Researcher: What is the target, and where does the binder sit?

Modeller: It is leucine rich repeat containing 20, from Boreoeutheria, possibly just one domain of it. The site is a largely hydrophobic surface made of loops, a short helix and a little strand.

Researcher: The target sequence is MGNSALRAHVETAQKTGVFQLKDRGLTEFPSELQKLTSNLRTIDLSNNKIESLPPMIIGKFILLKSLSLNNNKLSMAFASGKVLLLISC

The starting design, a 73-residue minibinder, is SMRRRRLERELAMVRESKRATERNLREARAAFKKAKGKAKKEAQDRVIFLEGLLKVNKKNEADLEAALAALAQ

Computed backbone of the complex, before any changes:
């Protein structure tokens, strides 16, 4: 996926609080989301190939209500907890 | 009212998630104390991740409690 598609999703999320980027073959947690920590309510990164995320990142999203990391390459150690409203791995 | 019942359901969900996160965090901290080498780093990352989730749970709980209190006014 090119940077222009990622930038468009970031721009939309700035307005809506919802970042959805599914089925894109992403291998890393998008670092651009760190600019949206005071904004995002929903992050859906399901169906990608993400292997890890910075462990401190989730606590920075002060408005977060829903997180999906389903169908990625994450270690069960990160993802074995209960859903935060709709968090699934 | 429909709004009040919705907020009460969401609060119950957040509280259940918070309780689960607290249990998982206790387990992750115990595993960290016992772990060595690579396993210790993995346990540490899990503790940090769960601490972040707990922070989010607590914020969501407080916001829902405030929203319900505002409806009583």
């Amino acid at each position: 996926m090119g940077n222009s598609a990622l930038r468009a999703h970031v721009e939309t999320a700035q307005k809506t609080g919802v970042f959805q980027l599914k089925d894109r073959g992403l291998t890393e947690f998008p670092s651009e989301l760190q600019k949206l920590t005071s904004n995002l309510r929903t992050i859906d990164l399901s169906n990608n190939k993400i292997e890890s995320l910075p462990p401190m990142i989730i606590g920075k999203f002060i408005l977060l209500k829903s997180l999906s990391l389903n169908n990625n390459k994450l270690s069960m150690a990160f993802a074995s907890g209960k859903v935060l409203l709709l968090i699934s791995c | 009212s429909m709004r009040r019942r919705r907020l009460e359901r969401e609060l119950a969900m957040v509280r259940e998630s918070k309780r689960a996160t607290e249990r998982n965090l206790r387990e992750a901290r115990a595993a960290f104390k016992k772990a060595k080498g690579k396993a210790k780093k993995e346990a540490q990352d899990r503790v940090i991740f769960l601490e972040g989730l707990l922070k989010v749970n607590k914020k969501n709980e407080a916001d829902l409690e405030a929203a319900l209190a505002a409806l009583a006014q």

Modeller: All structures and binding effects here are computed, not measured, and may be mistaken.

Researcher: Each round changes the template, the best design so far. Would V56W be predicted to bind better or worse than the start?

Modeller: Worse. The binder's Val56, in helix 2, rests against target Leu64. With tryptophan there is no reliable placement of the binder, perhaps because the ring is too bulky.

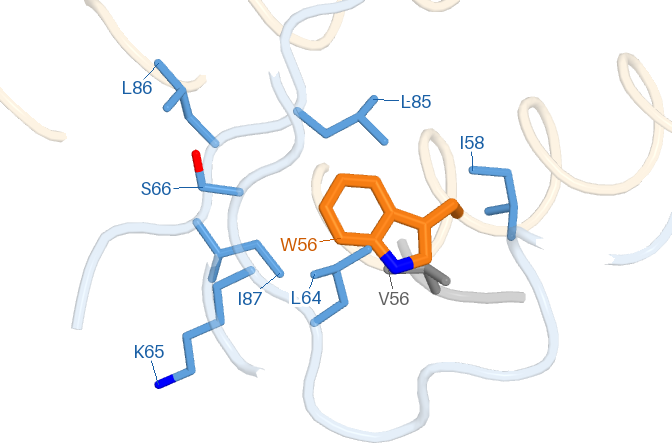
V56W, with the old side chain in gray, the new one in orange and target residues, including Ile58, Leu64 and Lys65, in blue. Here and below, any dashes link polar atoms that lie close in one sampled model; the description keeps to bonds found in a majority of the models.

Researcher: Is the interaction likely to be reinforced by E10L, M13L and V56T?

Modeller: No, it is likely to be badly undermined. The binder's Glu10 and Met13, in helix 1, have no lasting contacts, while threonine puts a hydroxyl where Val56 meets greasy target Leu64. That may be costly, but the variant has no dependable pose and the changes can't be separated.

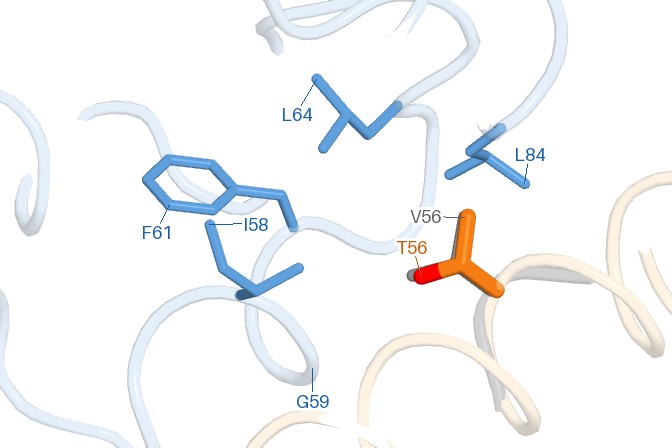
V56T, laid onto the earlier design's pose, with target Ile58, Leu64 and Leu84.

Researcher: Suppose I say V14F would impair predicted recognition of the target. True?

Modeller: Not true; it stays about steady. The binder's Val14, in helix 1, makes no regular contact, and phenylalanine only grazes target Lys65. The pose shifts, and binder Leu53 loses target Leu84. The template stays.

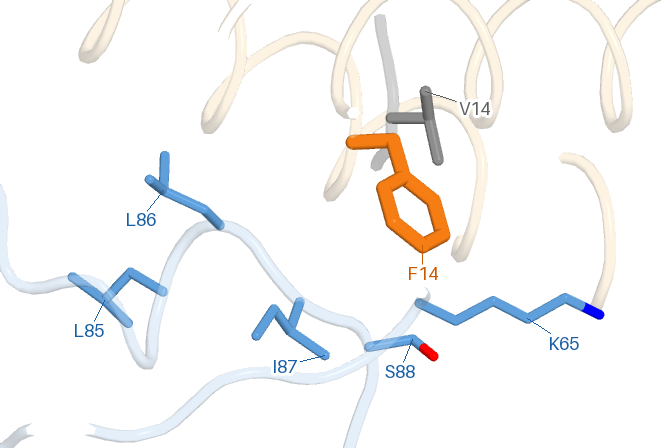
V14F with target Lys65, Leu85 and Ile87.

Researcher: What happens to predicted affinity with K59F?

Modeller: It falls sharply. The binder's Lys59, in helix 2, only brushes target Ile62 and Leu63, yet phenylalanine leaves the complex without a trustworthy pose. Hydrophobic neighbours apparently aren't enough to suit a rigid ring here.

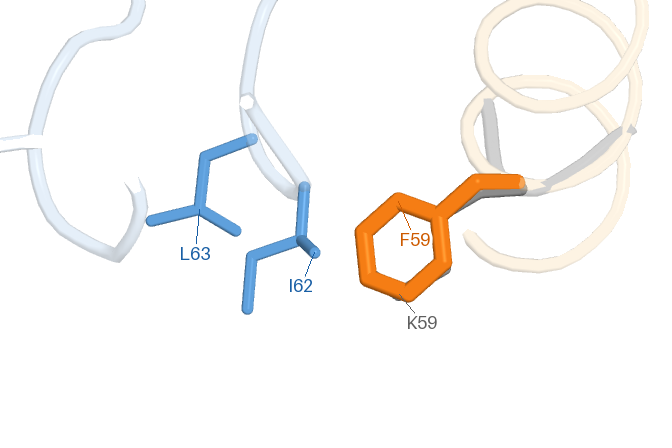
K59F, laid onto the earlier design's pose, with target Ile62 and Leu63.

Researcher: Tell me whether L53I with K59R leaves predicted binding better or worse.

Modeller: Better, and this becomes the template. In helix 2, binder position 53 trades target Leu84 for Ile58. The new Arg59 lies against target Leu63 and hydrogen-bonds to the backbone of Ile62 and Leu64. Its guanidinium suits a loop's exposed carbonyls, which may offset the like charge of nearby target Lys65. Binder Asn60 gains packing and a backbone bond with Lys65, while binder Arg46 loses its backbone bond to target Ala77. Neither change can take the credit alone.

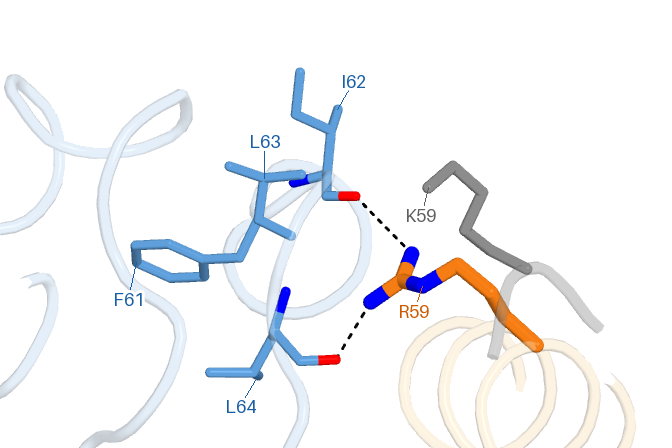
K59R with target Phe61, Ile62, Leu63 and Leu64.

Researcher: Do D45Q and F49N weaken the modelled interaction?

Modeller: Yes, greatly, and no credible pose remains. In the template's helix 2, Asp45 leans on target Pro55, and Phe49 nestles among target Leu53, Ile58 and Phe78. A small polar amide is a poor substitute in that oily patch, so I suspect F49N, though D45Q may contribute.

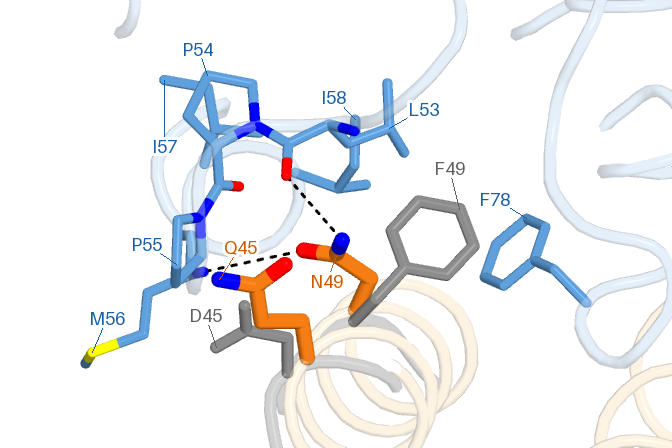
F49N and D45Q with target Leu53, Pro55, Ile58 and Phe78.

Researcher: Would a variant with L7I, N57I and N60F be expected to bind better or worse than the template?

Modeller: Much worse, with its placement uncertain. The binder's Leu7 and Asn57 only skim target Cys89 and Leu86, respectively. Binder Asn60, in helix 2, bonds to the backbone of target Lys65, which a phenylalanine side chain cannot do. That is one possible cause among these changes.

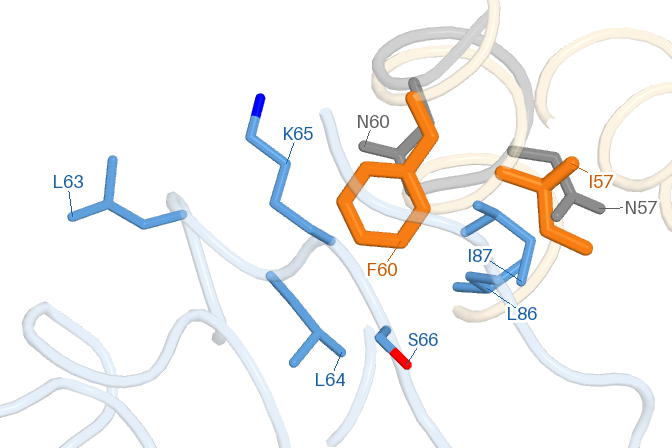
N60F and N57I, laid onto the earlier design's pose, with target Leu64, Lys65 and Leu86.

Researcher: Are E16Y and N24F likely to strengthen the interaction?

Modeller: No, they likely leave it as is, so neither is kept. Both lie in the binder's helix 1. Position 16 stays clear of the target, and position 24 swaps target Phe78 for Ser80, a small polar partner with little to offer a ring.

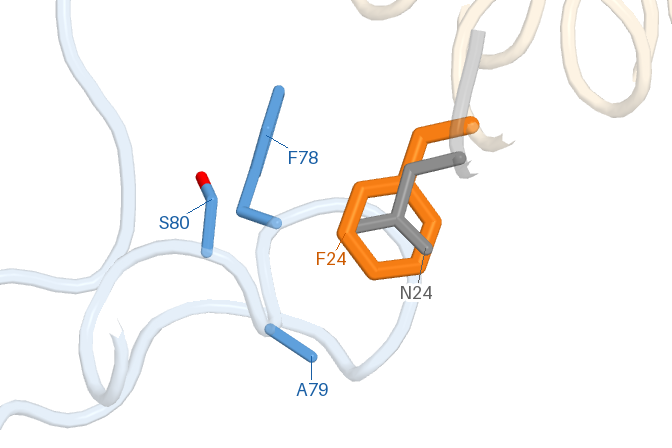
N24F with target Phe78, Ala79 and Ser80.

Researcher: S17D, I48L and F49Y together would impair predicted recognition. Is that so?

Modeller: Yes, they would, and the binder adopts a different pose. Its residue 48 loses target Pro55 and Met56. Its Tyr49 leaves the hydrophobic patch, hydrogen-bonding to target His9 and the Gln20 backbone and touching Thr12 and Val18. Its Asp17 forms a salt bridge with target Arg24, where serine grazed Leu84 to Leu86. These new contacts apparently don't replace the old ones.

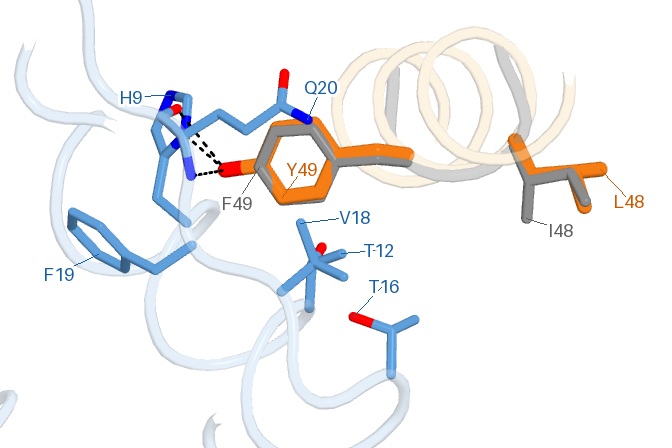
F49Y and I48L, with the old binder laid onto the new pose, beside target His9, Thr12, Val18 and Gln20.

Researcher: Describe the effect of F49H on predicted affinity.

Modeller: It drops steeply, and the binder has no convincing position. This lone change isolates binder Phe49. Histidine keeps a ring but is smaller and more polar, suggesting that target Leu53, Ile58 and Phe78 need a large hydrophobic partner.

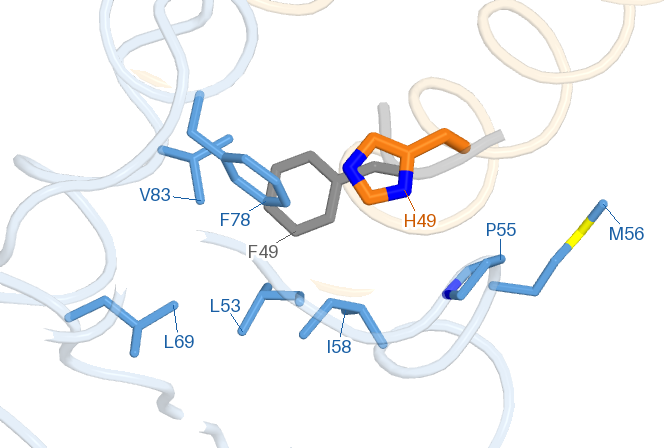
F49H with target Leu53, Ile58 and Phe78.

Researcher: Does E10I leave the binder better or worse at binding, as modelled?

Modeller: Worse. In this template, binder Glu10 lies along target Ile87, and isoleucine loses that contact. Glutamate's longer, flexible side chain may reach where a branched one cannot.

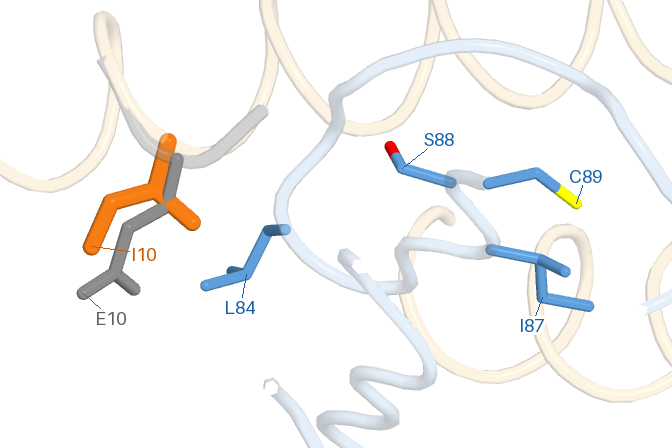
E10I with target Leu84, Ile87 and Cys89.

Researcher: Do S17I and N60W loosen the predicted interaction?

Modeller: Yes, severely, leaving no reliable pose. The binder's Ser17, in helix 1, only brushes target Leu84 to Leu86. Tryptophan replaces binder Asn60's compact amide at the target Lys65 backbone and may crowd the loop, though S17I could also matter.

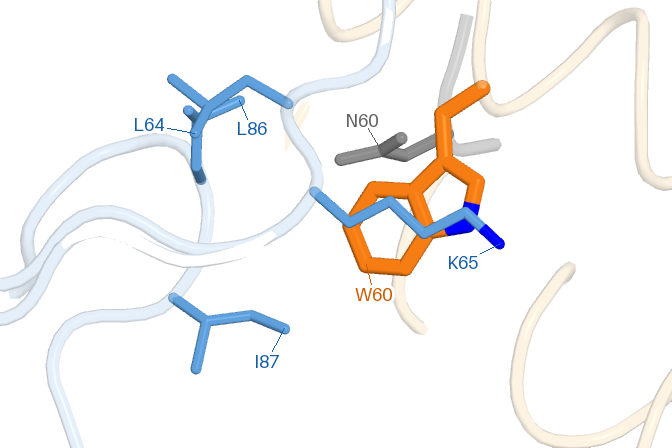
N60W with target Leu64, Lys65 and Ile87.

Researcher: How would L7G, D45W and N60L compare with the template in predicted binding?

Modeller: Far worse, and the pose is unresolved. On the binder, glycine may destabilize helix 1, tryptophan adds bulk where Asp45 meets target Pro55, and leucine removes Asn60's hydrogen-bonding group. Any of these could be responsible.

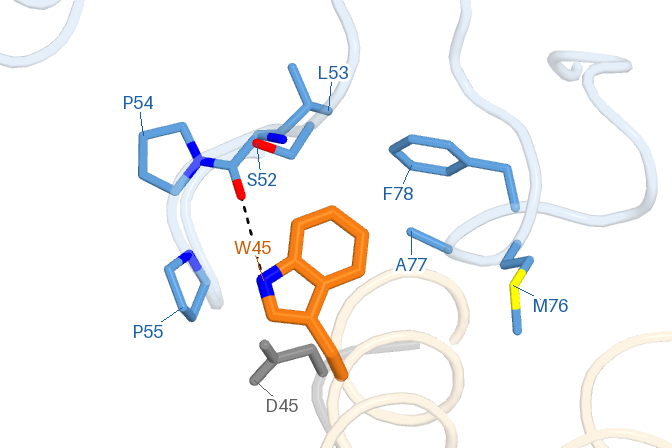
D45W with target Pro55, Met76 and Phe78.

Researcher: Should I expect R46I, I48M and F49M to reinforce the interaction?

Modeller: No, they likely undermine it. Binder position 46 loses its light contact with target Met76 and Phe78, while Met48 keeps target Pro55 and Met56. Binder Met49 holds target Leu53 and gains a backbone-to-backbone bond with Pro55, but lets go of Ile58 and Phe78. Binder Val56 picks up Ile58. Methionine seems to fill the patch less fully, although its effect isn't isolated.

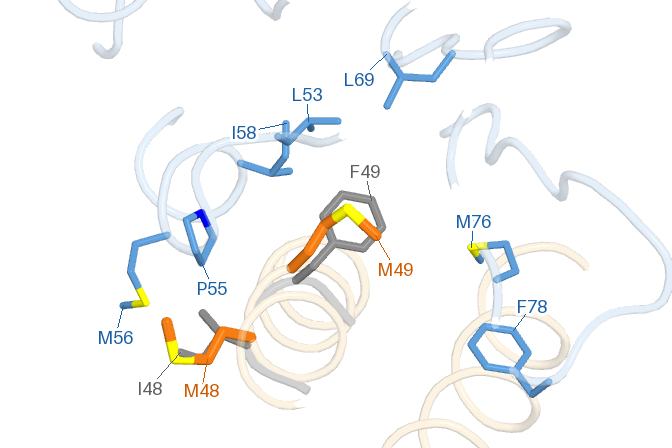
F49M and I48M with target Leu53, Pro55, Met56, Ile58 and Phe78.

Researcher: Is it true that A31R would impair modelled recognition?

Modeller: Not true; recognition would improve, so A31R joins the template. Neither side chain at this spot in the binder's helix 1 holds a contact with the target. Elsewhere, binder Arg46 gains hydrogen bonds to the backbone of target Met76, Ala77 and Ala79, while binder Asn60 loses its bond to target Lys65. The effect looks indirect, and the contacts don't show how it arises.

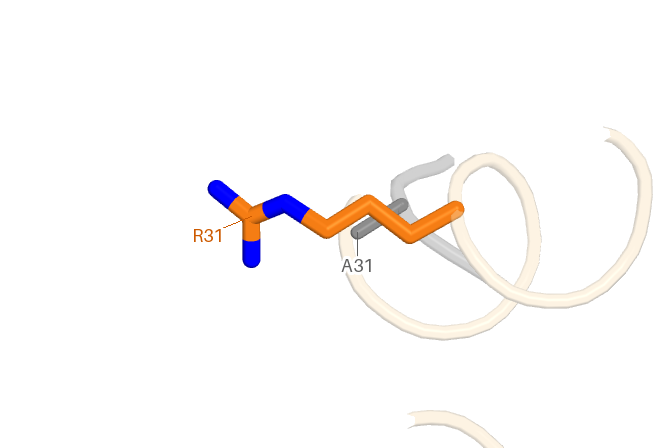
A31R, with no target residue close enough to be drawn.

Researcher: Where does predicted affinity go with E10Q and R59E?

Modeller: It falls a long way. The binder's Arg59 bonds to the backbone of target Phe61, Ile62 and Leu64, whereas glutamate, which cannot donate to carbonyls, merely grazes Ile62. Binder position 10 also loses target Leu86 and Ile87, so either change may matter. Binder Asn60 regains its bond to target Lys65, apparently too little to compensate.

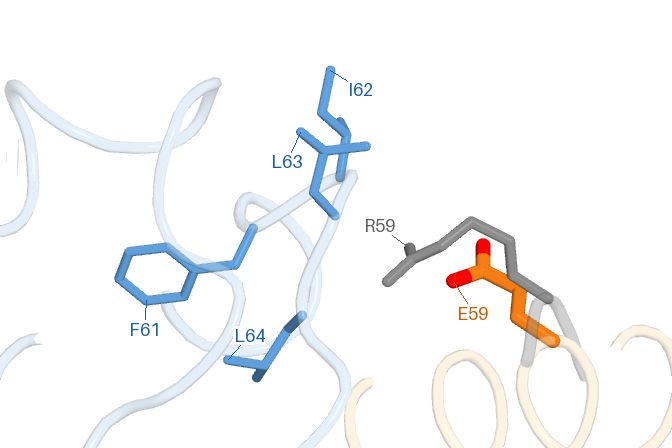
R59E with target Phe61, Ile62, Leu63 and Leu64.

Researcher: Better or worse predicted binding with M13Q, E51K and L64D?

Modeller: Better, and all are carried into the template. Binder position 13 moves its faint contact from target Leu85 to Ile87. In the binder's helix 2, position 51 has no regular partner before or after, and position 64 gives up target Cys89. These contacts don't explain the gain or single out a change.

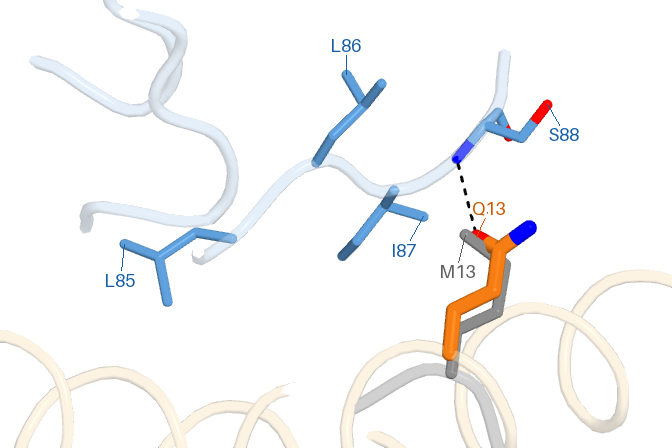
M13Q with target Leu85, Leu86 and Ile87.

Researcher: Does R46W weaken the computed interaction?

Modeller: Yes, by a lot. Tryptophan settles against target Phe78 and Val83 but gives up binder Arg46's backbone bonds to Met76, Ala77 and Ala79. The pose shifts, and binder Phe49 loses target Phe78. This loop seems to favor hydrogen-bond donors over extra hydrophobic bulk.

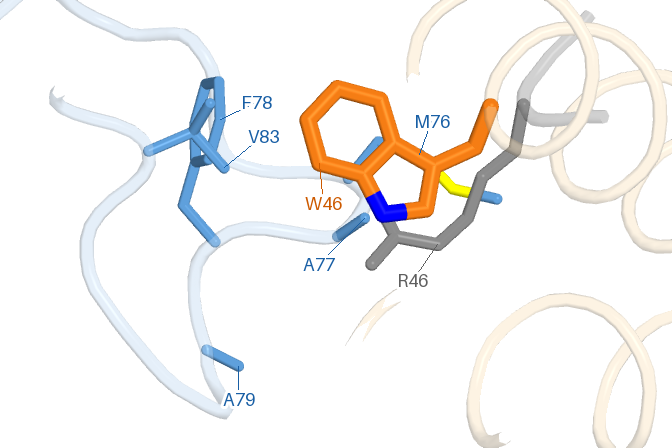
R46W with target Met76, Ala77, Phe78, Ala79 and Val83.

Researcher: Would S17R with R46K be predicted to bind better or worse than the template?

Modeller: Far worse. The binder's Arg17 lies against target Ile87, where serine skimmed Leu84 and Leu85. Its Lys46 keeps the charge but loses the backbone bonds, only brushing target Phe78, Ala79 and Ser80. Arginine's broad, branched tip may be what counts at 46, though S17R could share the blame.

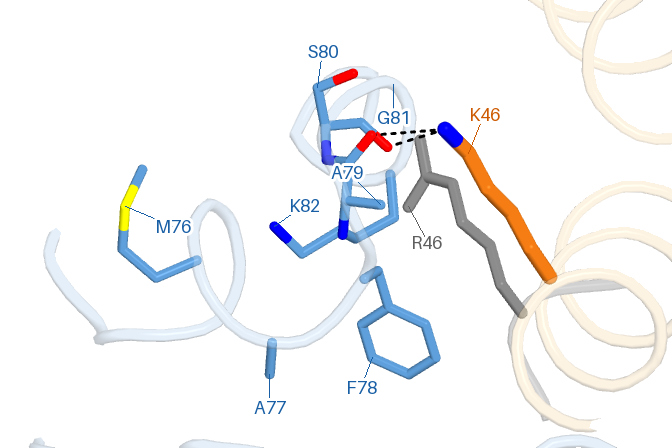
R46K with target Met76, Ala77, Phe78, Ala79 and Ser80.

Researcher: Which design is best overall?

Modeller: The one carrying M13Q, A31R, E51K, L53I, K59R and L64D. Its modelled interface is confident, and it is predicted to bind far better than the start.

Its sequence is SMRRRRLERELAQVRESKRATERNLREARARFKKAKGKAKKEAQDRVIFLKGILKVNKRNEADDEAALAALAQ

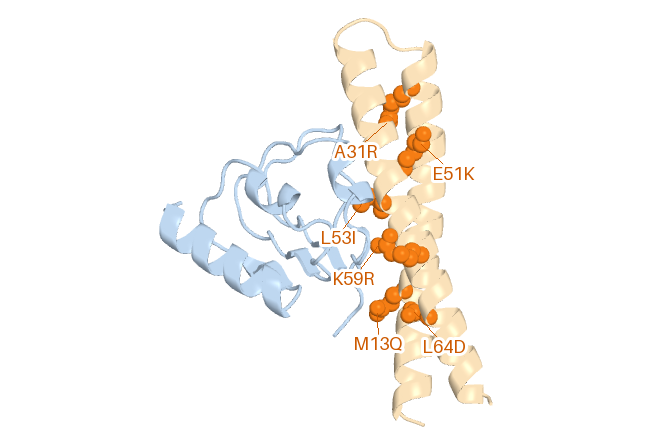
The whole final complex, with the target in pale blue, the binder in pale orange and side chains that differ from the start as orange spheres.

Researcher: So what does this target want from a binder?

Modeller: The predictions favor a hydrophobic centre on helix 2. Binder Phe49 fills the patch of target Leu53, Ile58 and Phe78. Around it, binder Ile48 covers target Pro55 and Met56, Ile53 meets Ile58 and Leu84, and the compact Val56 meets Leu64.

On either side, they favor side chains that hydrogen-bond to the target's loop backbone: binder Arg46 to Met76, Ala77 and Ala79, Arg59 to Phe61, Ile62 and Leu64, and Asn60 to Leu64. Further support comes from binder Asp45 against target Pro55, Glu10 against Ile87, Lys55 bonding to the Gly59 backbone, and Asp63 in a salt bridge with Lys65.

They disfavor histidine at binder position 49, large rings at 46, 56 and 59, and isoleucine at 10. With less certainty, because those changes come in groups, they also argue against other replacements for Phe49, lysine at 46, glutamate at 59 and hydrophobic residues at 60. Although the site is oily, the predictions favor keeping the polar side chains at its edges over making the binder greasier.